# Mutating an antibody Fv against Cas2

The starting design is an antibody Fv whose light chain (LC) lies across a helix and the following strand of the CRISPR-associated endoribonuclease Cas2, with the heavy chain (HC) alongside. All structures and binding effects here are computed predictions rather than measurements.

Target: MMFVLVAYDISDTSRRNRVAKILSSCGERVNFSVFECEFKKAEIFRKLKRELKGAIRPKEDHVRYYPICRKCRNKISVQGYGGTTGHETVRFA

Starting design: VH: QVQLQQSGAEVMKPGASVKISCKGTGYTFTDFNMEWVKQRPGHGLERIGEIDLDSGKANYNEKFRGKATFTADKSSKTAYMQLSSLTSEDSAVYYCARIDEYVQALVYWGQGTSVTVSS VL: DVLMTQTPLSLPVSLGDQASISCRSSQSLKATYKYILLEWYLQKPGQSPKLLIYKVSKRLSGVPDRFSGSGSGTDFTLKISRVEAEDLGVYYCFQDQEDPPTFGGGTKLEIK

A model of the two together, with the target as the first chain:
Amino acid sequence: MMFVLVAYDISDTSRRNRVAKILSSCGERVNFSVFECEFKKAEIFRKLKRELKGAIRPKEDHVRYYPICRKCRNKISVQGYGGTTGHETVRFA
Amino acid sequence: QVQLQQSGAEVMKPGASVKISCKGTGYTFTDFNMEWVKQRPGHGLERIGEIDLDSGKANYNEKFRGKATFTADKSSKTAYMQLSSLTSEDSAVYYCARIDEYVQALVYWGQGTSVTVSS
Amino acid sequence: DVLMTQTPLSLPVSLGDQASISCRSSQSLKATYKYILLEWYLQKPGQSPKLLIYKVSKRLSGVPDRFSGSGSGTDFTLKISRVEAEDLGVYYCFQDQEDPPTFGGGTKLEIK
Repeated sequence: MMFVLVAYDISDTSRRNRVAKILSSCGERVNFSVFECEFKKAEIFRKLKRELKGAIRPKEDHVRYYPICRKCRNKISVQGYGGTTGHETVRFA
Repeated sequence: QVQLQQSGAEVMKPGASVKISCKGTGYTFTDFNMEWVKQRPGHGLERIGEIDLDSGKANYNEKFRGKATFTADKSSKTAYMQLSSLTSEDSAVYYCARIDEYVQALVYWGQGTSVTVSS
Repeated sequence: DVLMTQTPLSLPVSLGDQASISCRSSQSLKATYKYILLEWYLQKPGQSPKLLIYKVSKRLSGVPDRFSGSGSGTDFTLKISRVEAEDLGVYYCFQDQEDPPTFGGGTKLEIK
């Protein structure tokens, strides 16, 4: 089981929405351009990287992959909860 | 507070064209595609297609190719769907809809626009 | 195109009963990654459709826990453990796994 944080910077709306749809099938969005993804096998993670490579323009777009070890994953801390419940239809002031 | 406000009901004659509007407020209009859905009584929901509001590129379900045309006006934050060569089969309620970015599913829907094609 | 077949077309129930709605796809919806993109919508009379369930089994915030989704492959189910009057309407499944995205034909949940 691999846990990978994926962060992207994509300005084109069509490419950004495509990347977000793909990443949503891998895990959960945790910020506007950050997903926490899980993969049962390294092969599946390599497949994601190939699919995203085909979905972006490398000269304009940026994707970073942060594999997080199992021990470190259990130490992730979150502050500022209030709109991270899995939908962004409501943000409370 | 994402809101999608659609134009009012239309009564049309066969062979005519109609243009339905959908104004999106409470978000950056061009950041999301606008999707269109048809609801014919007794036939449920059918996805017509979508338009990329930034580029203007549309993707249609093959069943609606040549029937539906998507456009948008960025300055008025309004998406449009034109239906051409109307027949009784085009009588339906038409919805615009948008995904929620966290859920990645259609959370935001317009109120619907009824189109009636009468002889 | 992936055909989504819902059964039953009409489901009469008494309030408080359990309801079960089936959605079958014409081809297996395989999760390339973690999630199958399969959704359930409720349309109450005179209203727009409302999302209830996404990714097969995840409830949208605010949806009561009496709603549960399950399934894999070609067979998907929405269950309502204790039907209330506000649950009445037409339920649609929707797949966004394969292009073009497609809705099921609908299941009307009604009294008696």

Numbering is sequential along each chain, and residues without HC or LC belong to the target. In CDR-L1, LC K34 and LC Y35 hydrogen bond to the S25 backbone, while LC Y33 nestles against a neighbouring helix. CDR-H3 reaches A20, S24 and R29. Salt bridges link the binder to R16, K21, E28 and E38.

## HC F32->Y, HC I99->L, HC E101->M and HC Q104->E

Introduced together, these mutations leave predicted affinity about the same. HC M101 adds packing against R29 and target F32, and HC E104 trades contact with A20 for a salt bridge to R29. HC Y32 only grazes the target, and HC L99 makes no lasting contact.

The pose shifts and HC D31 loses its salt bridge to R16, so gains and losses may cancel. The starting design remains the baseline.

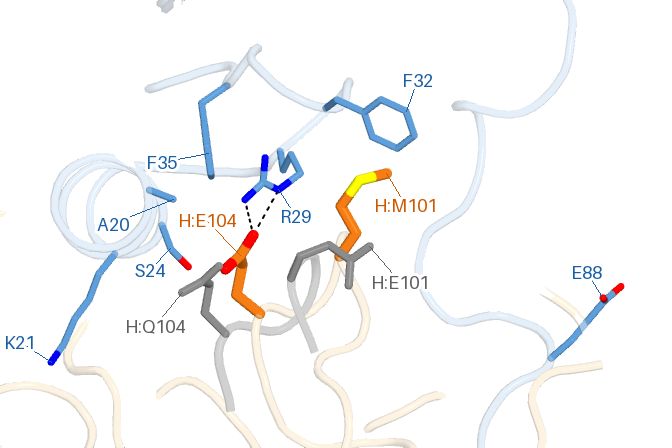
HC Q104->E and HC E101->M near S24, R29 and target F32, with old side chains gray, new ones orange and target residues blue. Each close-up shows one of several predicted models, with close polar atoms joined by dashes; the text counts only contacts that most of the models share.

## LC Y35->I

Compared with the baseline, LC Y35->I produces much looser predicted binding. The CDR-L1 tyrosine lies over S25, G27 and E28 and hydrogen bonds to E28. Isoleucine yields no reliable pose, plausibly because it offers neither a flat ring nor a hydroxyl. Tyrosine stays.

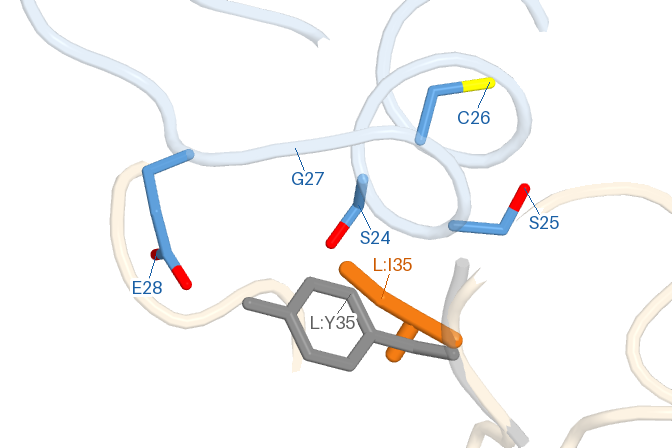
LC Y35->I beside S25, G27 and E28.

## HC Y102->R

For HC Y102->R, predicted affinity shows no real departure from the baseline. This CDR-H3 tyrosine rests against R29 and H87, whereas arginine packs and hydrogen bonds with Y81. That looks like an even trade, and the baseline stands.

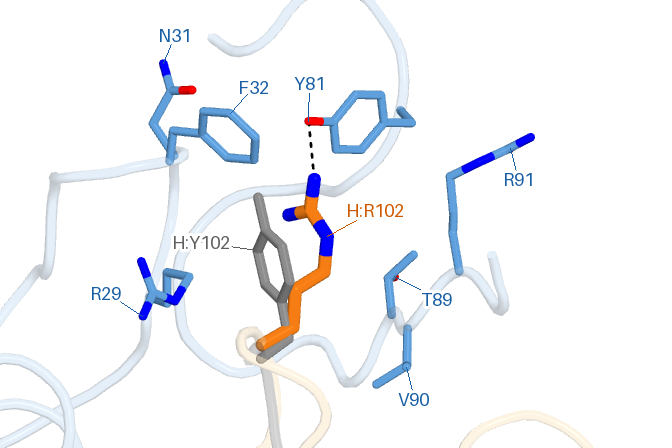
HC Y102->R with R29 and Y81.

## HC Y108->N

HC Y108->N gives a predicted affinity that is conserved. Neither side chain at this CDR-H3 position keeps contact with Cas2, which probably explains the indifference. Elsewhere, LC Y33 stops packing against E51 at no apparent cost. The mutation is not kept.

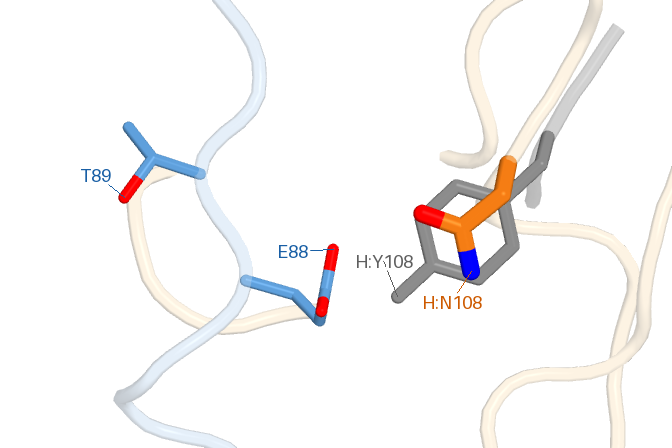
HC Y108->N with E88 and T89.

## LC Y33->L

Against the baseline, LC Y33->L produces far weaker predicted binding. Tyrosine fits among S25, C26, I44 and L48 and hydrogen bonds to E51. Leucine is hydrophobic but shorter and lacks a hydroxyl, and its placement is uncertain. Hydrophobicity alone seems insufficient, so tyrosine stays.

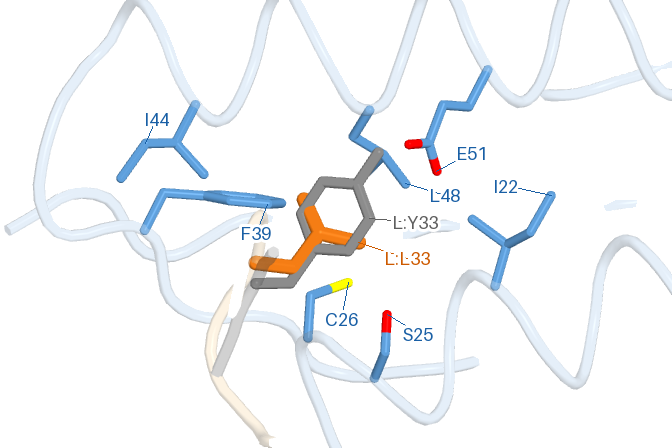
LC Y33->L among C26, I44, L48 and E51.

## LC Y33->M

With LC Y33->M, predicted affinity declines steeply from the baseline, again without a dependable pose. Methionine is flexible, but it presumably cannot replace the ring's broad surface or the hydrogen bond to E51. It is dropped.

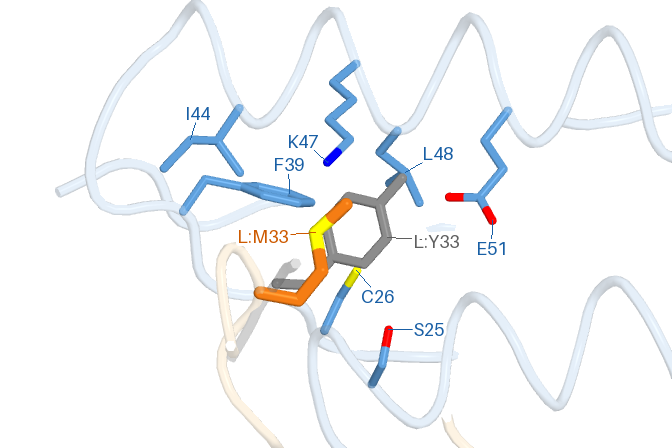
LC Y33->M near C26, I44, L48 and E51.

## HC D100->E, LC Y33->R, LC Y54->F and LC S61->T

Together, these mutations give a predicted affinity that is compromised, and the pose is unreliable. Of the original residues, only LC Y33 holds steady contact with the target. Putting a charge beside I44 and L48 is the likely problem, though this variant does not isolate it. The baseline stands.

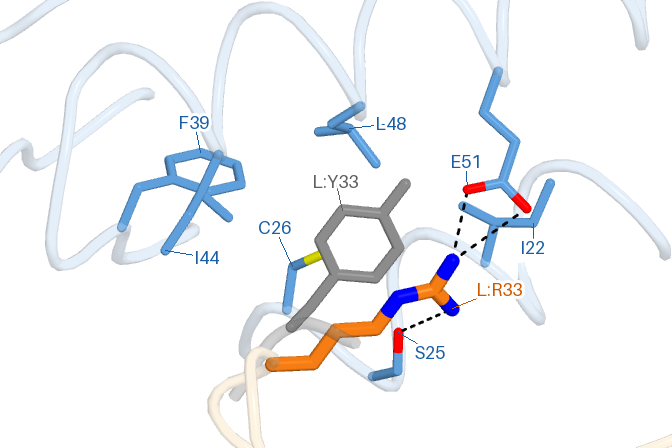
LC Y33->R near I44, L48 and E51.

## HC E101->M

On its own, HC E101->M produces tighter predicted binding than the baseline. The backbone hydrogen bond from CDR-H3 to R29 survives, and methionine adds packing against R29 and target F32. An arginine's aliphatic stem and a phenyl ring likely suit this nonpolar side chain better than a carboxylate.

The first variant included this mutation, so its companions there apparently masked the benefit. This is the new baseline.

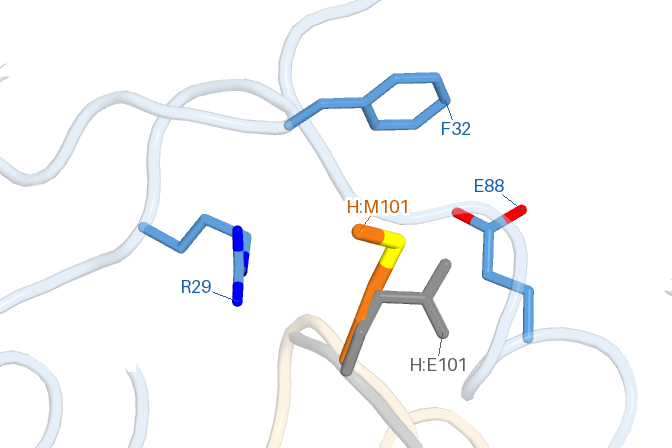
HC E101->M against R29 and target F32.

## LC D96->W

For LC D96->W, predicted affinity falls below the baseline. The CDR-L3 aspartate forms a salt bridge with K21, while tryptophan packs against that lysine and makes a backbone hydrogen bond. The indole may fit awkwardly, but the contacts alone do not settle the cause. Aspartate stays.

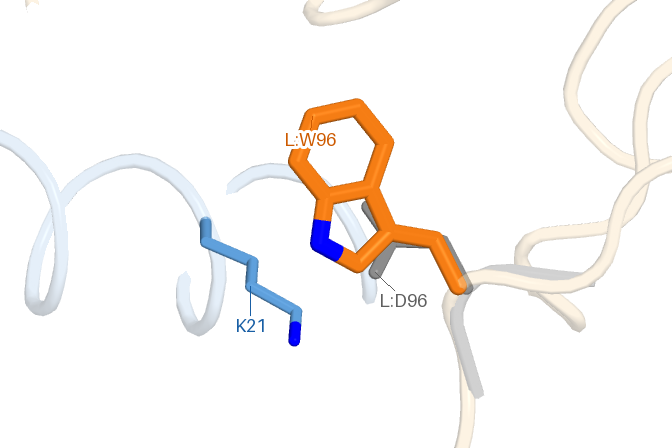
LC D96->W beside K21.

## HC Y102->W

HC Y102->W gives a predicted affinity that is improved. In the current baseline, tyrosine touches R29 and hydrogen bonds to Y81. With a shift in pose, tryptophan spreads over R29, V30, N31, target F32 and R91. Its larger ring system probably covers this strand and loop more fully. It joins HC M101 in the baseline.

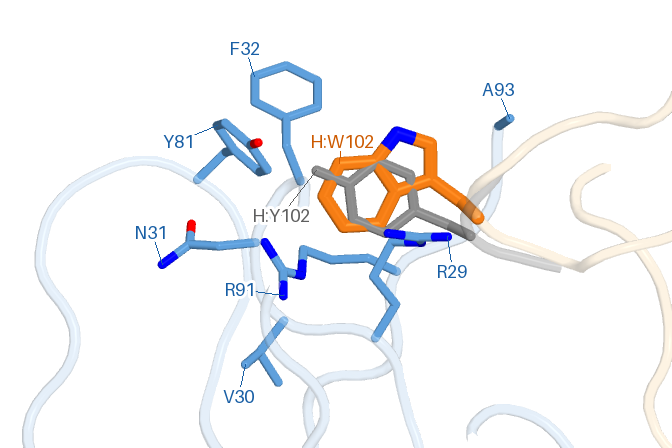
HC Y102->W by R29, V30, N31, target F32 and R91.

## LC T32->H, LC Y54->F, LC L60->N and LC D96->E

Compared with the baseline, this set produces equivalent predicted binding. LC H32 only brushes I44 and K47, where threonine packed against K47, and LC F54 and LC N60 make no sustained contact. LC E96 keeps a backbone hydrogen bond to K21 but loses the packing and salt bridge, suggesting that the charge pair is dispensable. None is carried forward.

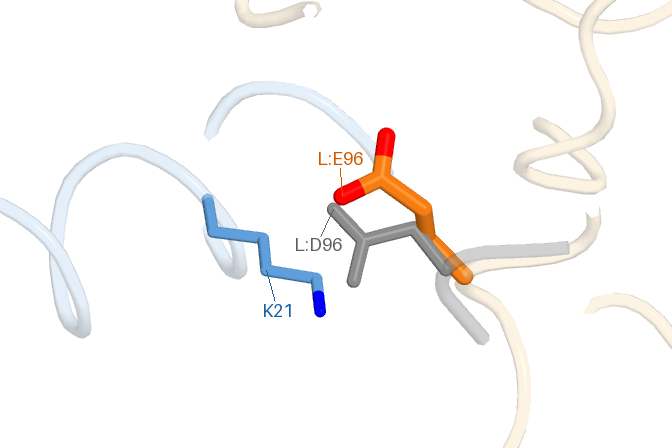
LC D96->E beside K21.

## LC Y33->M on the updated baseline

Here LC Y33->M brings a decline in predicted affinity. Methionine reaches S25, C26 and I44 but misses L48 and the E51 hydrogen bond, and LC T32 loses contact with K47. It appears to fill only part of the site, so tyrosine stays.

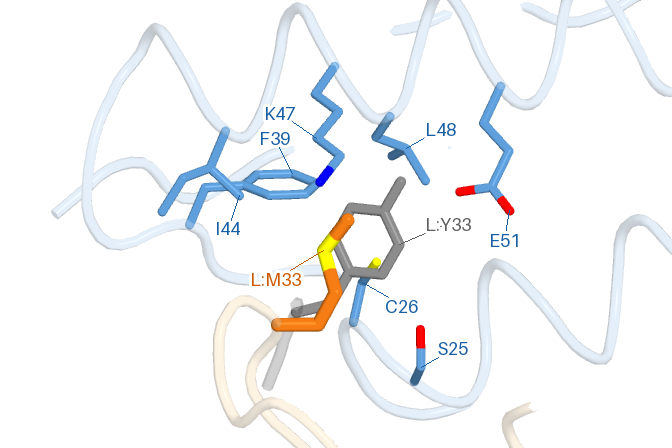
LC Y33->M with C26, I44, L48 and E51.

## HC D31->E, HC W102->R, HC Q104->N and LC T32->S

Introduced together, these mutations severely compromise predicted affinity. HC E31 gives up the salt bridge to R16 and touches target F32 instead. HC R102 abandons the tryptophan's patch for G82 and H87. HC N104 hydrogen bonds to S24 and R29, and LC S32 to K47.

The pose shifts, and HC D52 takes over pairing with R16. The new polar contacts probably fail to repay the lost aromatic packing, though no single mutation can be blamed. The baseline stands.

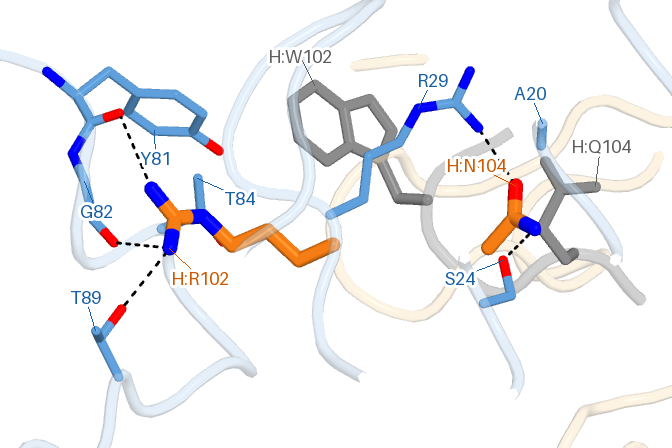
HC W102->R and HC Q104->N with S24, R29 and G82.

## LC Y33->Q

Relative to the baseline, LC Y33->Q produces much looser predicted binding. Glutamine touches only S25, losing C26, I44, L48 and E51, and the pose shifts. A polar amide seems a poor substitute for a ring in this largely hydrophobic site. It is not kept.

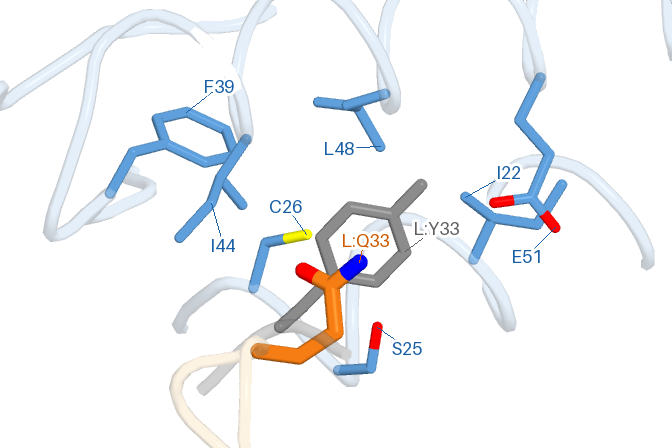
LC Y33->Q near S25, I44, L48 and E51.

## HC L53->P, HC Q104->N, LC L37->F and LC D96->R

For this set, predicted affinity improves over the baseline. LC F37 in CDR-L1 adds S24 to leucine's contacts with K21 and S25. HC N104 packs against K21 and S24, giving up A20 and a hydrogen bond to R29. LC R96 retains the packing and backbone hydrogen bond with K21, but replaces the salt bridge with neighbouring positive charges. HC P53, like the leucine before it, has no steady contact.

The pose shifts, bringing HC D52 against T13 and LC L52 against F92. Fuller packing along the helix may outweigh the repulsion, but no mutation can be credited individually. All four are carried forward.

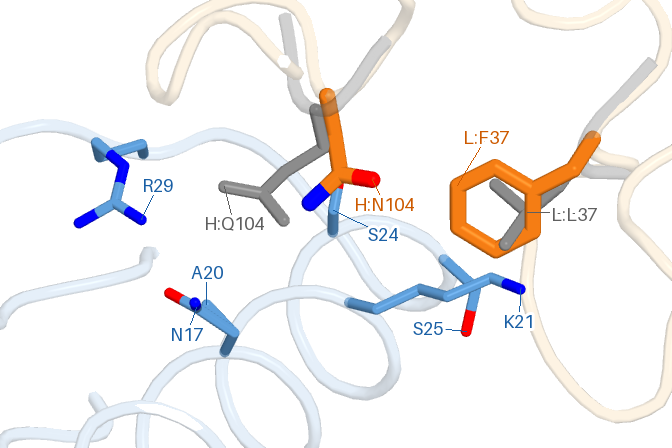
HC Q104->N and LC L37->F around K21, S24 and S25.

## What Cas2 wants from a binder

That last variant is the best overall, with a confidently modelled interface and predicted binding far stronger than at the start.

Final design: VH: QVQLQQSGAEVMKPGASVKISCKGTGYTFTDFNMEWVKQRPGHGLERIGEIDPDSGKANYNEKFRGKATFTADKSSKTAYMQLSSLTSEDSAVYYCARIDMWVNALVYWGQGTSVTVSS VL: DVLMTQTPLSLPVSLGDQASISCRSSQSLKATYKYIFLEWYLQKPGQSPKLLIYKVSKRLSGVPDRFSGSGSGTDFTLKISRVEAEDLGVYYCFQRQEDPPTFGGGTKLEIK

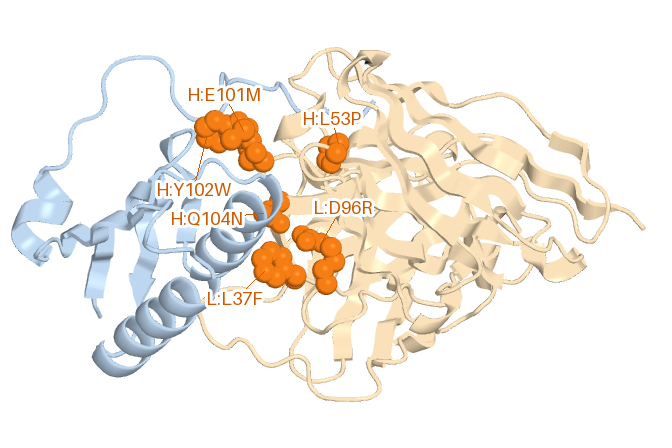
The final complex, with Cas2 pale blue, the binder pale orange and side chains that differ from the start as orange spheres.

The predictions favor tyrosine at LC 33, covering C26, I44 and L48 while reaching E51, and at LC 35, lying over S25 and G27 and bonding to E28. Every variant replacing either fares worse, so avoid trading those rings for aliphatic, polar or charged side chains.

They also favor large hydrophobic residues against R29 through target F32, namely methionine at HC 101 and tryptophan at HC 102. LC F37 and HC N104 on the K21 to S25 stretch have support only as part of a group.

Salt bridges to R16, E28 and E38 persist in the best design, but the one to K21 appears optional. Even so, tryptophan at LC 96 is disfavored, and extra polar contacts look like a poor exchange for broad aromatic packing.